Engineer: The target is a soluble ligand binding domain-containing protein from Verrucomicrobiota.

Target sequence: MCALSGCVSKSEAEAKARTAYLQGQREAELRMQQQPRVPTVTVVGNVSNPAIPWTEDLTLVKAIVAAGYRGKTDPTQIVIVRNGQGIQVDPKTLLAGEDVPLQANDVVALKQ

Starting nanobody, numbered sequentially along its chain: EVQLVESGGGLVQAGGSLRLSCVASGISLRFRTLAWYRQPPGNERDWVATIVVKKLEYADSVKGRFTVSRDNAKNTLYLQMNSLEPEDTATYYCWDDLDNIWGQGTLVTVSS

Predicted structure:
């Protein structure tokens, strides 16, 4: 039995490790596909980590998740800036299931 | 203030089904890594399932019986539990990885 109030259960620690493992496994898969690793995608908005490693498998939703989107509500507008051109993506269409592939050096702008 | 609130727990006979809900306020769940955990009485908290983007992972003990889904319009995470066993008796919690936020939990009791 765990008698101390600050004690983290083995199951909770294992569960957090499993979640971290899944996220790390995805990141490791991306890194294995990118040797050597240079290009990125930048996510601009209310995010924790805007610089996302690019791979051929990187999509818009994956980039937003990896960036750690912290908005209180969904973005009202999503724009992919590519080669100086804005590609408007409807957040509702994105949520209907189809994800959008990204290219190296894309900038993903999330507007509230 | 960010909150996760679980509901849908209750008493059910073995072989039965329940659907748990986790409603979020103060954050959008759309792009979050989310998980379900459970804590059996007198035991440690166990991992149940995780959703990362569209990838779902389940603990071996619940594979084929439990299904996670997300309704982004309602900002809600679901756990559909089928073929329930007495060993599934626990308080079920939803968890947001990015901000390490737990709900209050909802009790599920499976009688034989």

Analyst: All structures and binding outcomes here are predicted rather than measured.

Engineer: With the starting nanobody as the template, does the V53→E, D97→Y mutant retain less affinity?

Analyst: Yes, it is predicted to retain less. In CDR2, V53 rests against target V61 and V65; glutamate keeps V65 but trades V61 for K62. A charge may suit those hydrophobic valines poorly. Position 97 in CDR3 makes no lasting contact either way, though it could contribute indirectly.

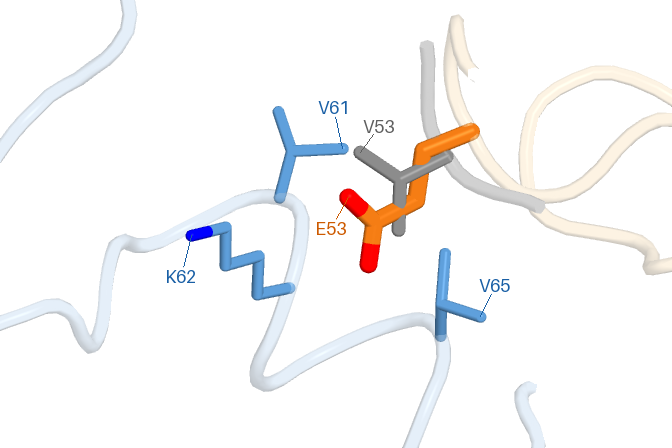
V53→E beside target V61, K62 and V65, with the old side chain gray, the new one orange and target residues blue. Each close-up shows one of several predicted models, with close polar atoms joined by dashes; the text counts only contacts that most of the models share.

Engineer: True or false: R30→P, D97→M and L98→I change binding very little.

Analyst: False; predicted binding deteriorates sharply. In the template, R30 in CDR1 forms a salt bridge with target D74, and L98 in CDR3 lies against target G68 and R70. The mutant cannot be placed reliably. Proline removes the charge and may distort CDR1, but its effect is not isolated.

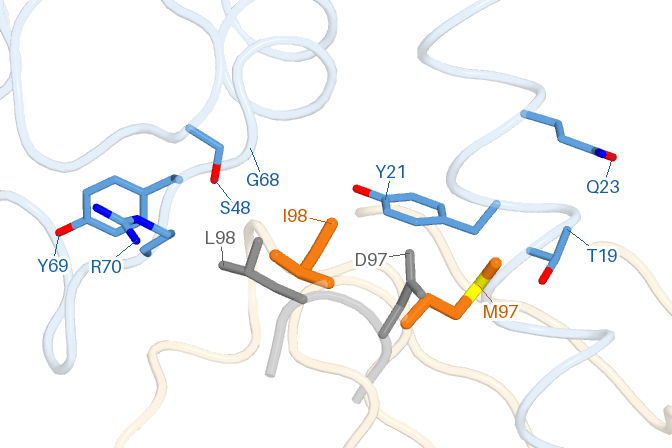
L98→I and D97→M, with target residues including G68, Y69 and R70.

Engineer: What is your best estimate for R30→M, K54→R and E57→D: do they strengthen, weaken or preserve binding?

Analyst: They strengthen it greatly, by this prediction, and all three enter the template. M30 gives up the salt bridge but still touches target D74 and L95 and adds P91, a largely nonpolar patch that plausibly suits methionine. In CDR2, K54 hydrogen-bonds to the backbone of target G97; R54 bonds to that of L95 and lies along L95, A96 and G97. The pose shifts, and binder F31 gains target L94. Position 57 has no steady contact before or after. No single mutation can take the credit.

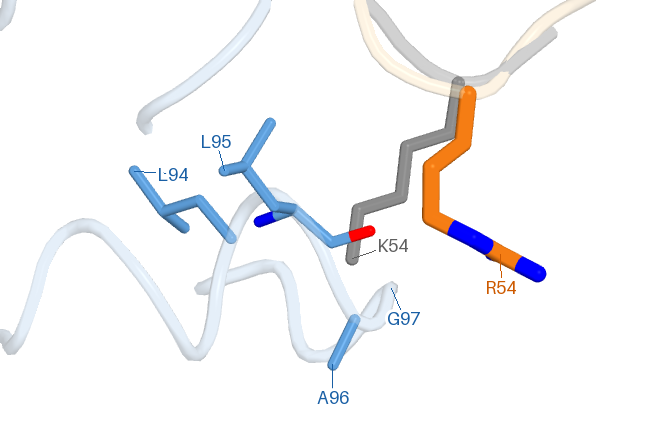
K54→R beside target L94, L95, A96 and G97, with the old binder laid onto the new pose.

Engineer: Would F31→L, V53→P and L98→Q make the binder better?

Analyst: Probably not; it looks far worse in the prediction. In CDR1, L31 keeps phenylalanine's contacts with target I64, Y69 and P75 but misses L94. P53 adds target V65, while Q98 exchanges target R70 for a hydrogen bond to the Y69 backbone. The binder shifts, R54 rearranges its contacts, and M30 loses target P91. Looser hydrophobic packing by CDR1 may be part of the cost.

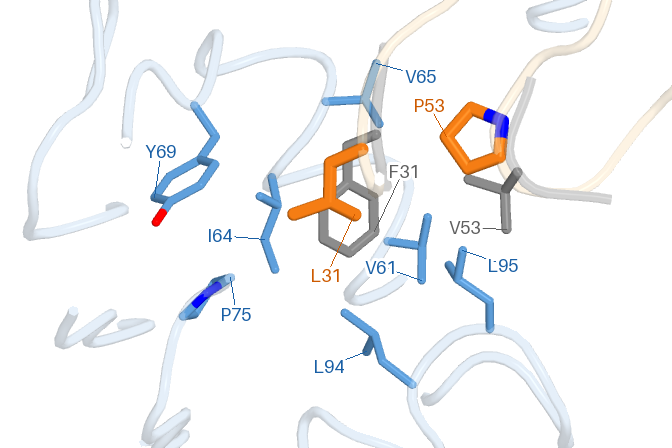
F31→L and V53→P near target V61, I64, Y69 and L94, with the old binder laid onto the new pose.

Engineer: Can you tell me whether I27→E, V53→Y and L98→Y improve or worsen binding?

Analyst: They worsen predicted binding considerably. In CDR1, I27 only grazes target G71 and K72, whereas E27 forms a salt bridge with R70. Y53 adds contacts with the target's L94 and D99. However, Y98 leaves target R70 for S48, and R54 stops packing against target L95. With gains alongside losses, the contacts do not readily explain so large a drop.

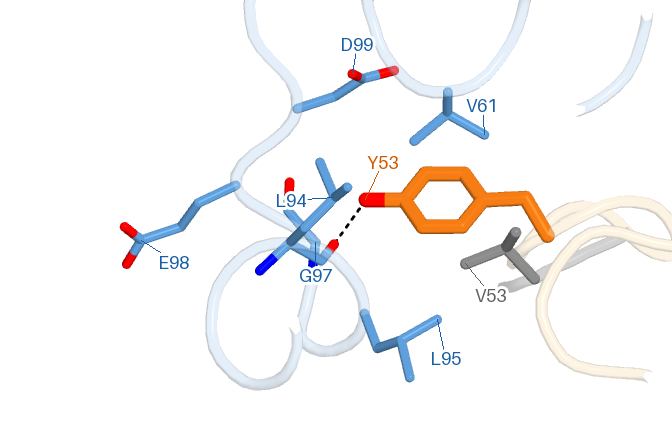
V53→Y with target V61, L94, L95 and D99.

Engineer: Does the M30→F, L98→V, D99→L mutant retain less affinity than the template?

Analyst: Yes, much less, as modelled. In CDR3, binder D99 forms a salt bridge with target R70, which leucine merely brushes. F30 leaves target D74 and P91 for V61, and in the shifted pose V53 and R54 lose their packing against target L95. V98 keeps leucine's partners. The lost charge pair and the bulky ring are both plausible causes.

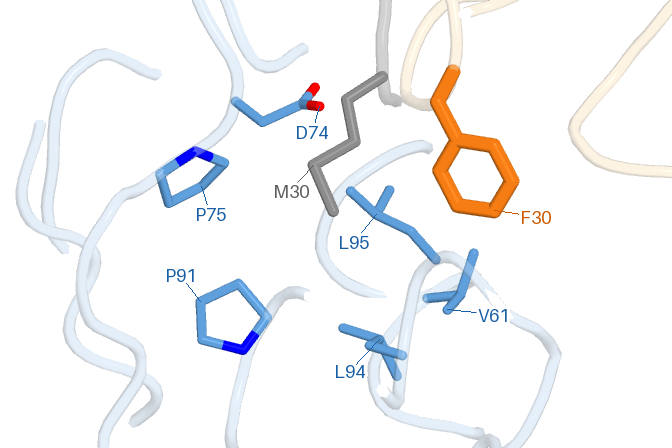
M30→F with target V61, D74, P91 and L95.

Engineer: True or false: M30→T, V53→I and R54→T leave binding nearly unchanged.

Analyst: False; computed binding deteriorates. T30 gains a hydrogen bond to target D74 but loses P91. I53 keeps target V61 but not L95, and T54 hardly reaches L95, losing arginine's backbone bond. Although binder F31 picks up that leucine, the threonines may be too short to replace their predecessors.

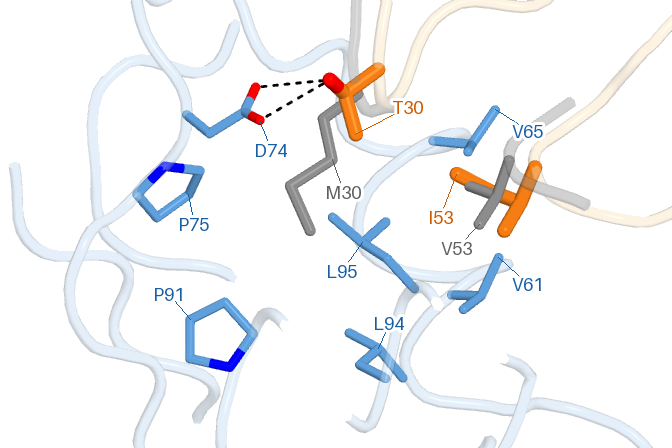
M30→T and V53→I with target V61, D74, P91 and L95.

Engineer: Would you estimate that S28→H, R32→W and L98→V strengthen, weaken or preserve binding?

Analyst: They weaken it greatly, by this prediction, and no dependable pose emerges. In the template's CDR1, S28 pairs backbone to backbone with target G71 and K72, touches T73 and hydrogen-bonds to D74. Binder R32 bonds to the backbone of target Y69. Rings may not fit so close to this loop.

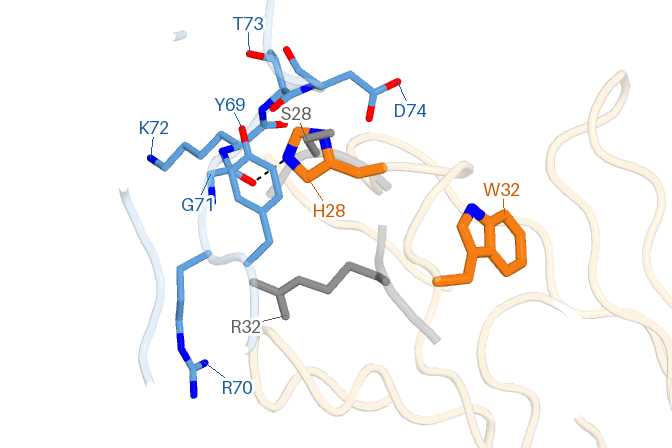
S28→H and R32→W along target Y69 through D74.

Engineer: Would V53→I, R54→G and L98→V give a better binder?

Analyst: Probably not; the prediction is far worse. I53 adds target L94, but G54 loses arginine's hold on target L95, A96 and G97, and V98 comes away from target G68 and R70. Releasing two separate patches probably outweighs the added contact.

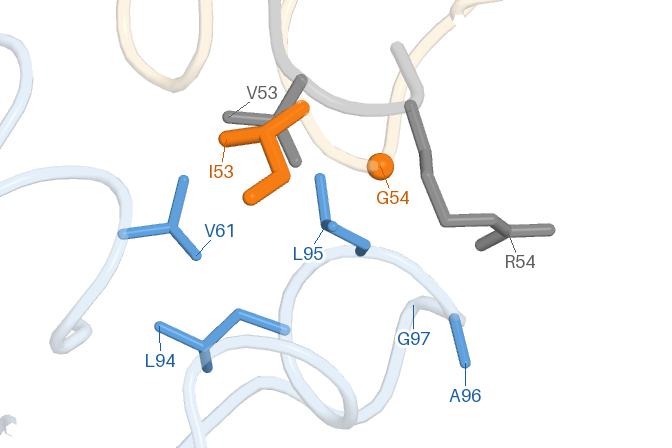
V53→I and R54→G with target V61 and L94 through G97.

Engineer: Do L29→I and T33→I improve or worsen binding?

Analyst: They improve predicted binding, and both CDR1 mutations join the template. T33 only skims target V65, whereas I33 settles against it as the pose shifts. A nonpolar side chain plausibly suits that helical valine better. Position 29 has no steady contact in either form, but an effect on loop shape remains possible.

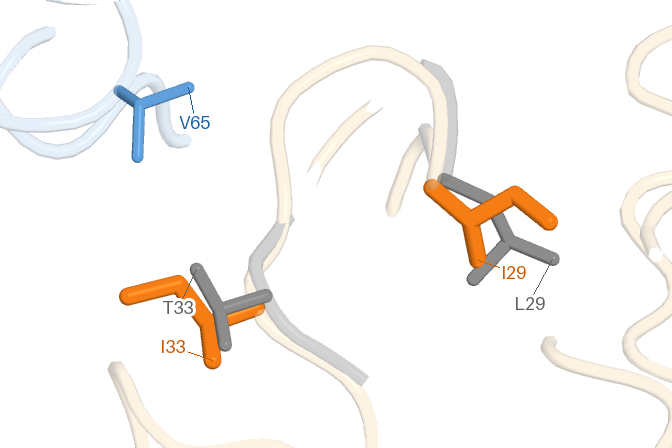
T33→I and L29→I with target V65.

Engineer: Does the R32→Y, V53→T, L98→N mutant hold less affinity than this template?

Analyst: Yes, it is expected to hold far less. Its placement is too uncertain to read contacts from. Tyrosine may forfeit R32's bond to the target Y69 backbone, while polar side chains replace V53, against target V61 and L95, and L98, against target G68 and R70.

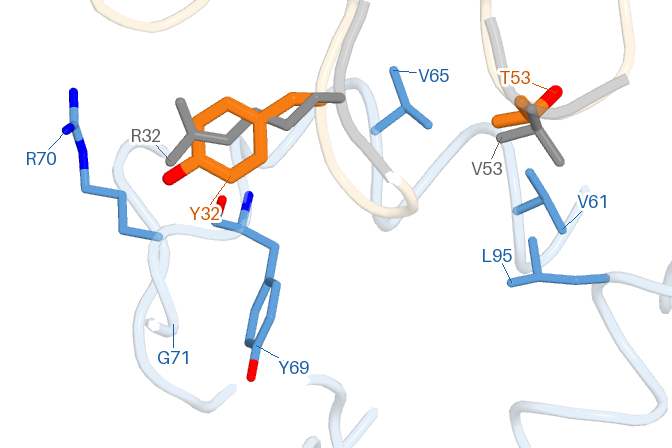
V53→T and R32→Y near target V61, Y69, R70 and L95, with the mutant laid onto the template's pose.

Engineer: True or false: F31→Y, R32→M and L98→E make little difference to binding.

Analyst: False; modelled binding falls steeply. Y31 keeps target I64 and Y69 but loses P75 and L94, perhaps because its hydroxyl fits poorly there. M32 loses the bond to the target backbone, and E98 leaves target R70 and hydrogen-bonds to S48. The pose also moves, separating V53 from target L95.

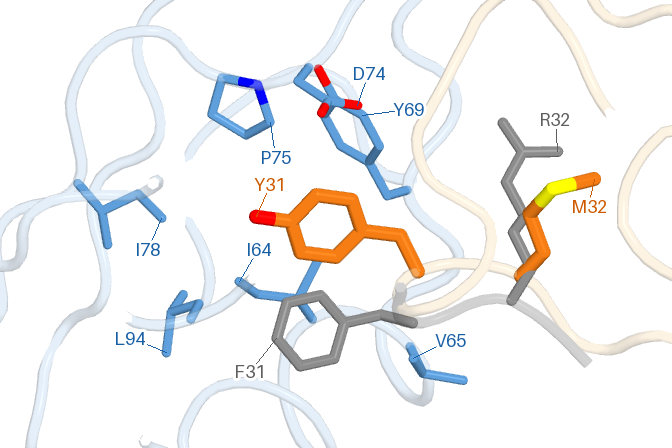
F31→Y and R32→M near target I64, Y69, P75 and L94, with the old binder laid onto the new pose.

Engineer: What is your estimate for S28→H, F31→I and I33→M: stronger, weaker or preserved binding?

Analyst: Much weaker, as computed. The mutations alter S28 at the target's G71 to D74 loop, F31 in its hydrophobic pocket and I33 against target V65. Without a trustworthy pose, the cause cannot be narrowed down.

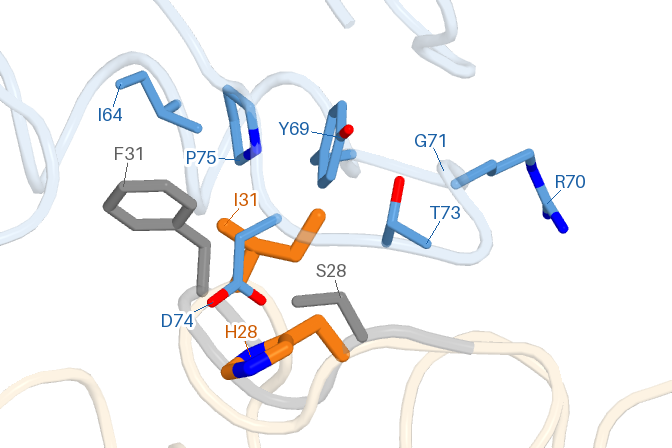
F31→I and S28→H near target I64, Y69, D74 and P75, with the mutant laid onto the template's pose.

Engineer: Would F31→T and D99→E make the binder better?

Analyst: Probably not; it is predicted to be far worse, with no reliable placement. Threonine is small and polar for the space among target I64, Y69, P75 and L94. Glutamate keeps the charge that pairs with target R70, though its extra length could also matter.

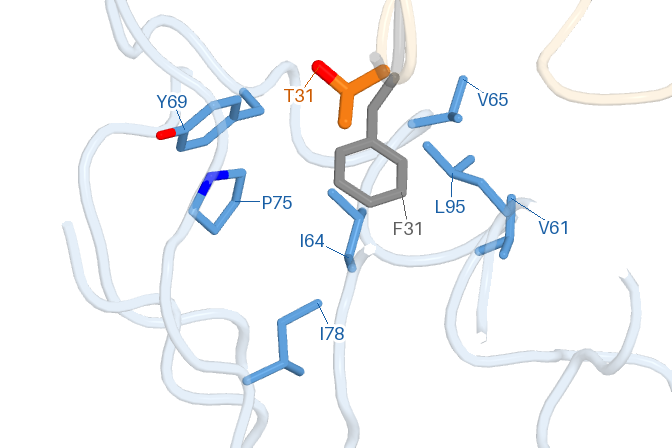
F31→T near target I64, Y69 and P75, with the mutant laid onto the template's pose.

Engineer: Can you say whether F31→I, R54→H and D99→S improve or worsen binding?

Analyst: They worsen expected binding severely, and the pose is again uncertain. The mutant lacks F31's ring, the arginine that bonds to the backbone of target L95 and A96, and the charge facing target R70. Any of these could contribute.

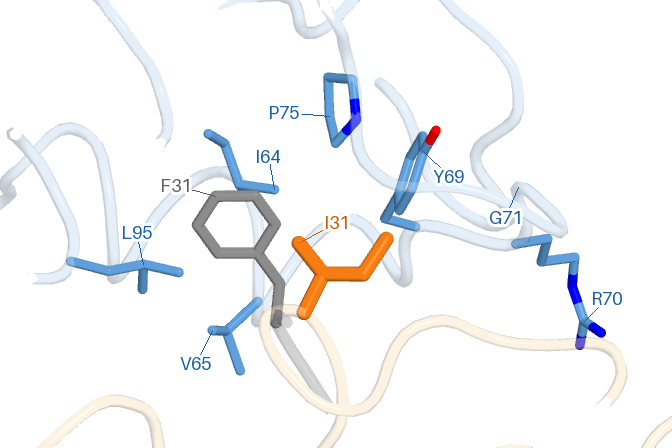
F31→I near target I64, Y69, P75 and L95, with the mutant laid onto the template's pose.

Engineer: Does the V53→G, R54→K mutant retain less affinity?

Analyst: No, predicted affinity is about the same, and the template stays. G53 has only glancing contact with valine's partners, target V61 and L95. In a shifted pose, K54 touches target L95 and bonds to the backbone of G97 instead of L95 and A96. This suggests that valine's packing is dispensable here and that lysine can stand in for arginine.

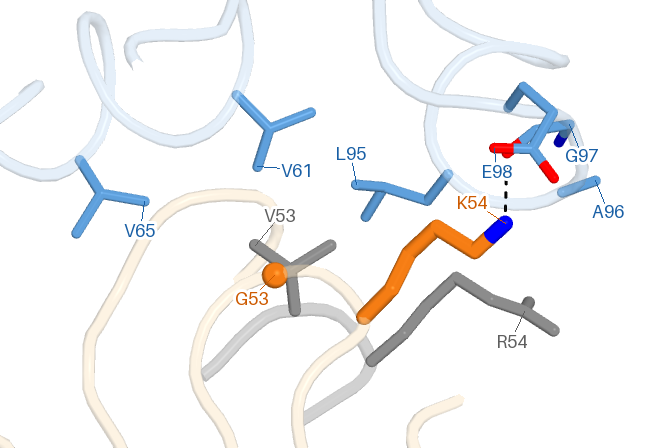
R54→K and V53→G with target V61, L95, A96 and G97.

Engineer: True or false: M30→F, V53→I and D99→L change binding very little.

Analyst: False; predicted binding deteriorates greatly. F30 again leaves target D74 and P91 for V61, and I53 moves off target L95 to K62 and V65. L99 loses the salt bridge to target R70. As the binder shifts, F31 gains target V61 and L95, but V52 loses target V65 and L98 loses target R70. Both mutants combining F30 and L99 fare badly, which casts suspicion on that pair without separating them.

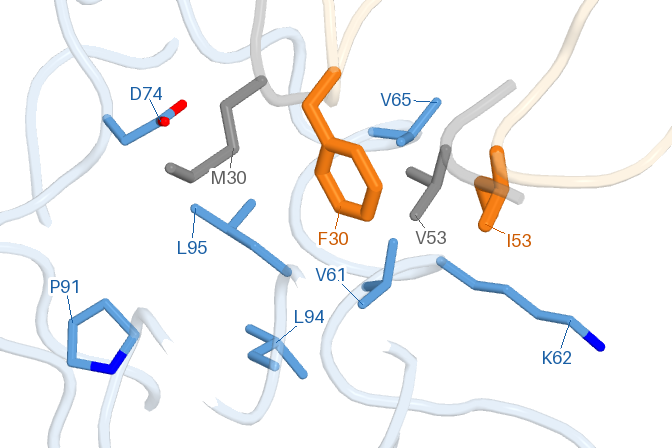
M30→F and V53→I with target V61, K62, V65, D74, P91 and L95.

Engineer: Which design is best overall?

Analyst: The template carrying L29→I, R30→M, T33→I, K54→R and E57→D. It is predicted to bind far better than the starting nanobody, with a confidently modelled interface.

Its sequence is: EVQLVESGGGLVQAGGSLRLSCVASGISIMFRILAWYRQPPGNERDWVATIVVRKLDYADSVKGRFTVSRDNAKNTLYLQMNSLEPEDTATYYCWDDLDNIWGQGTLVTVSS

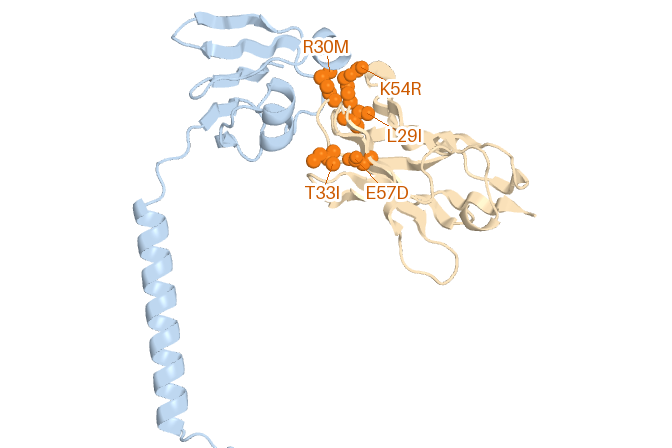
The final complex, with the target pale blue, the binder pale orange and side chains that differ from the start as orange spheres.

Engineer: What does this target want from a binder?

Analyst: The predictions favor a hydrophobic CDR1 center: flexible M30 against target P91 and L95, the F31 ring among target I64, Y69, P75 and L94, and I33 on target V65. Around it, small polar S28 and long R32 hydrogen-bond to the target's Y69 to D74 loop. In CDR2, they favor a long basic residue at 54 that reaches the backbone of target L95 to G97, with valine or possibly glycine at 53. In CDR3, they favor nonpolar L98 and acidic D99 against target R70.

They argue against replacing F31, L98 or the binder's D99, putting rings at 28, 30 or 32, placing an acid at 53, or using a short side chain at 54. Because every mutant combines mutations, each of these preferences remains an inference.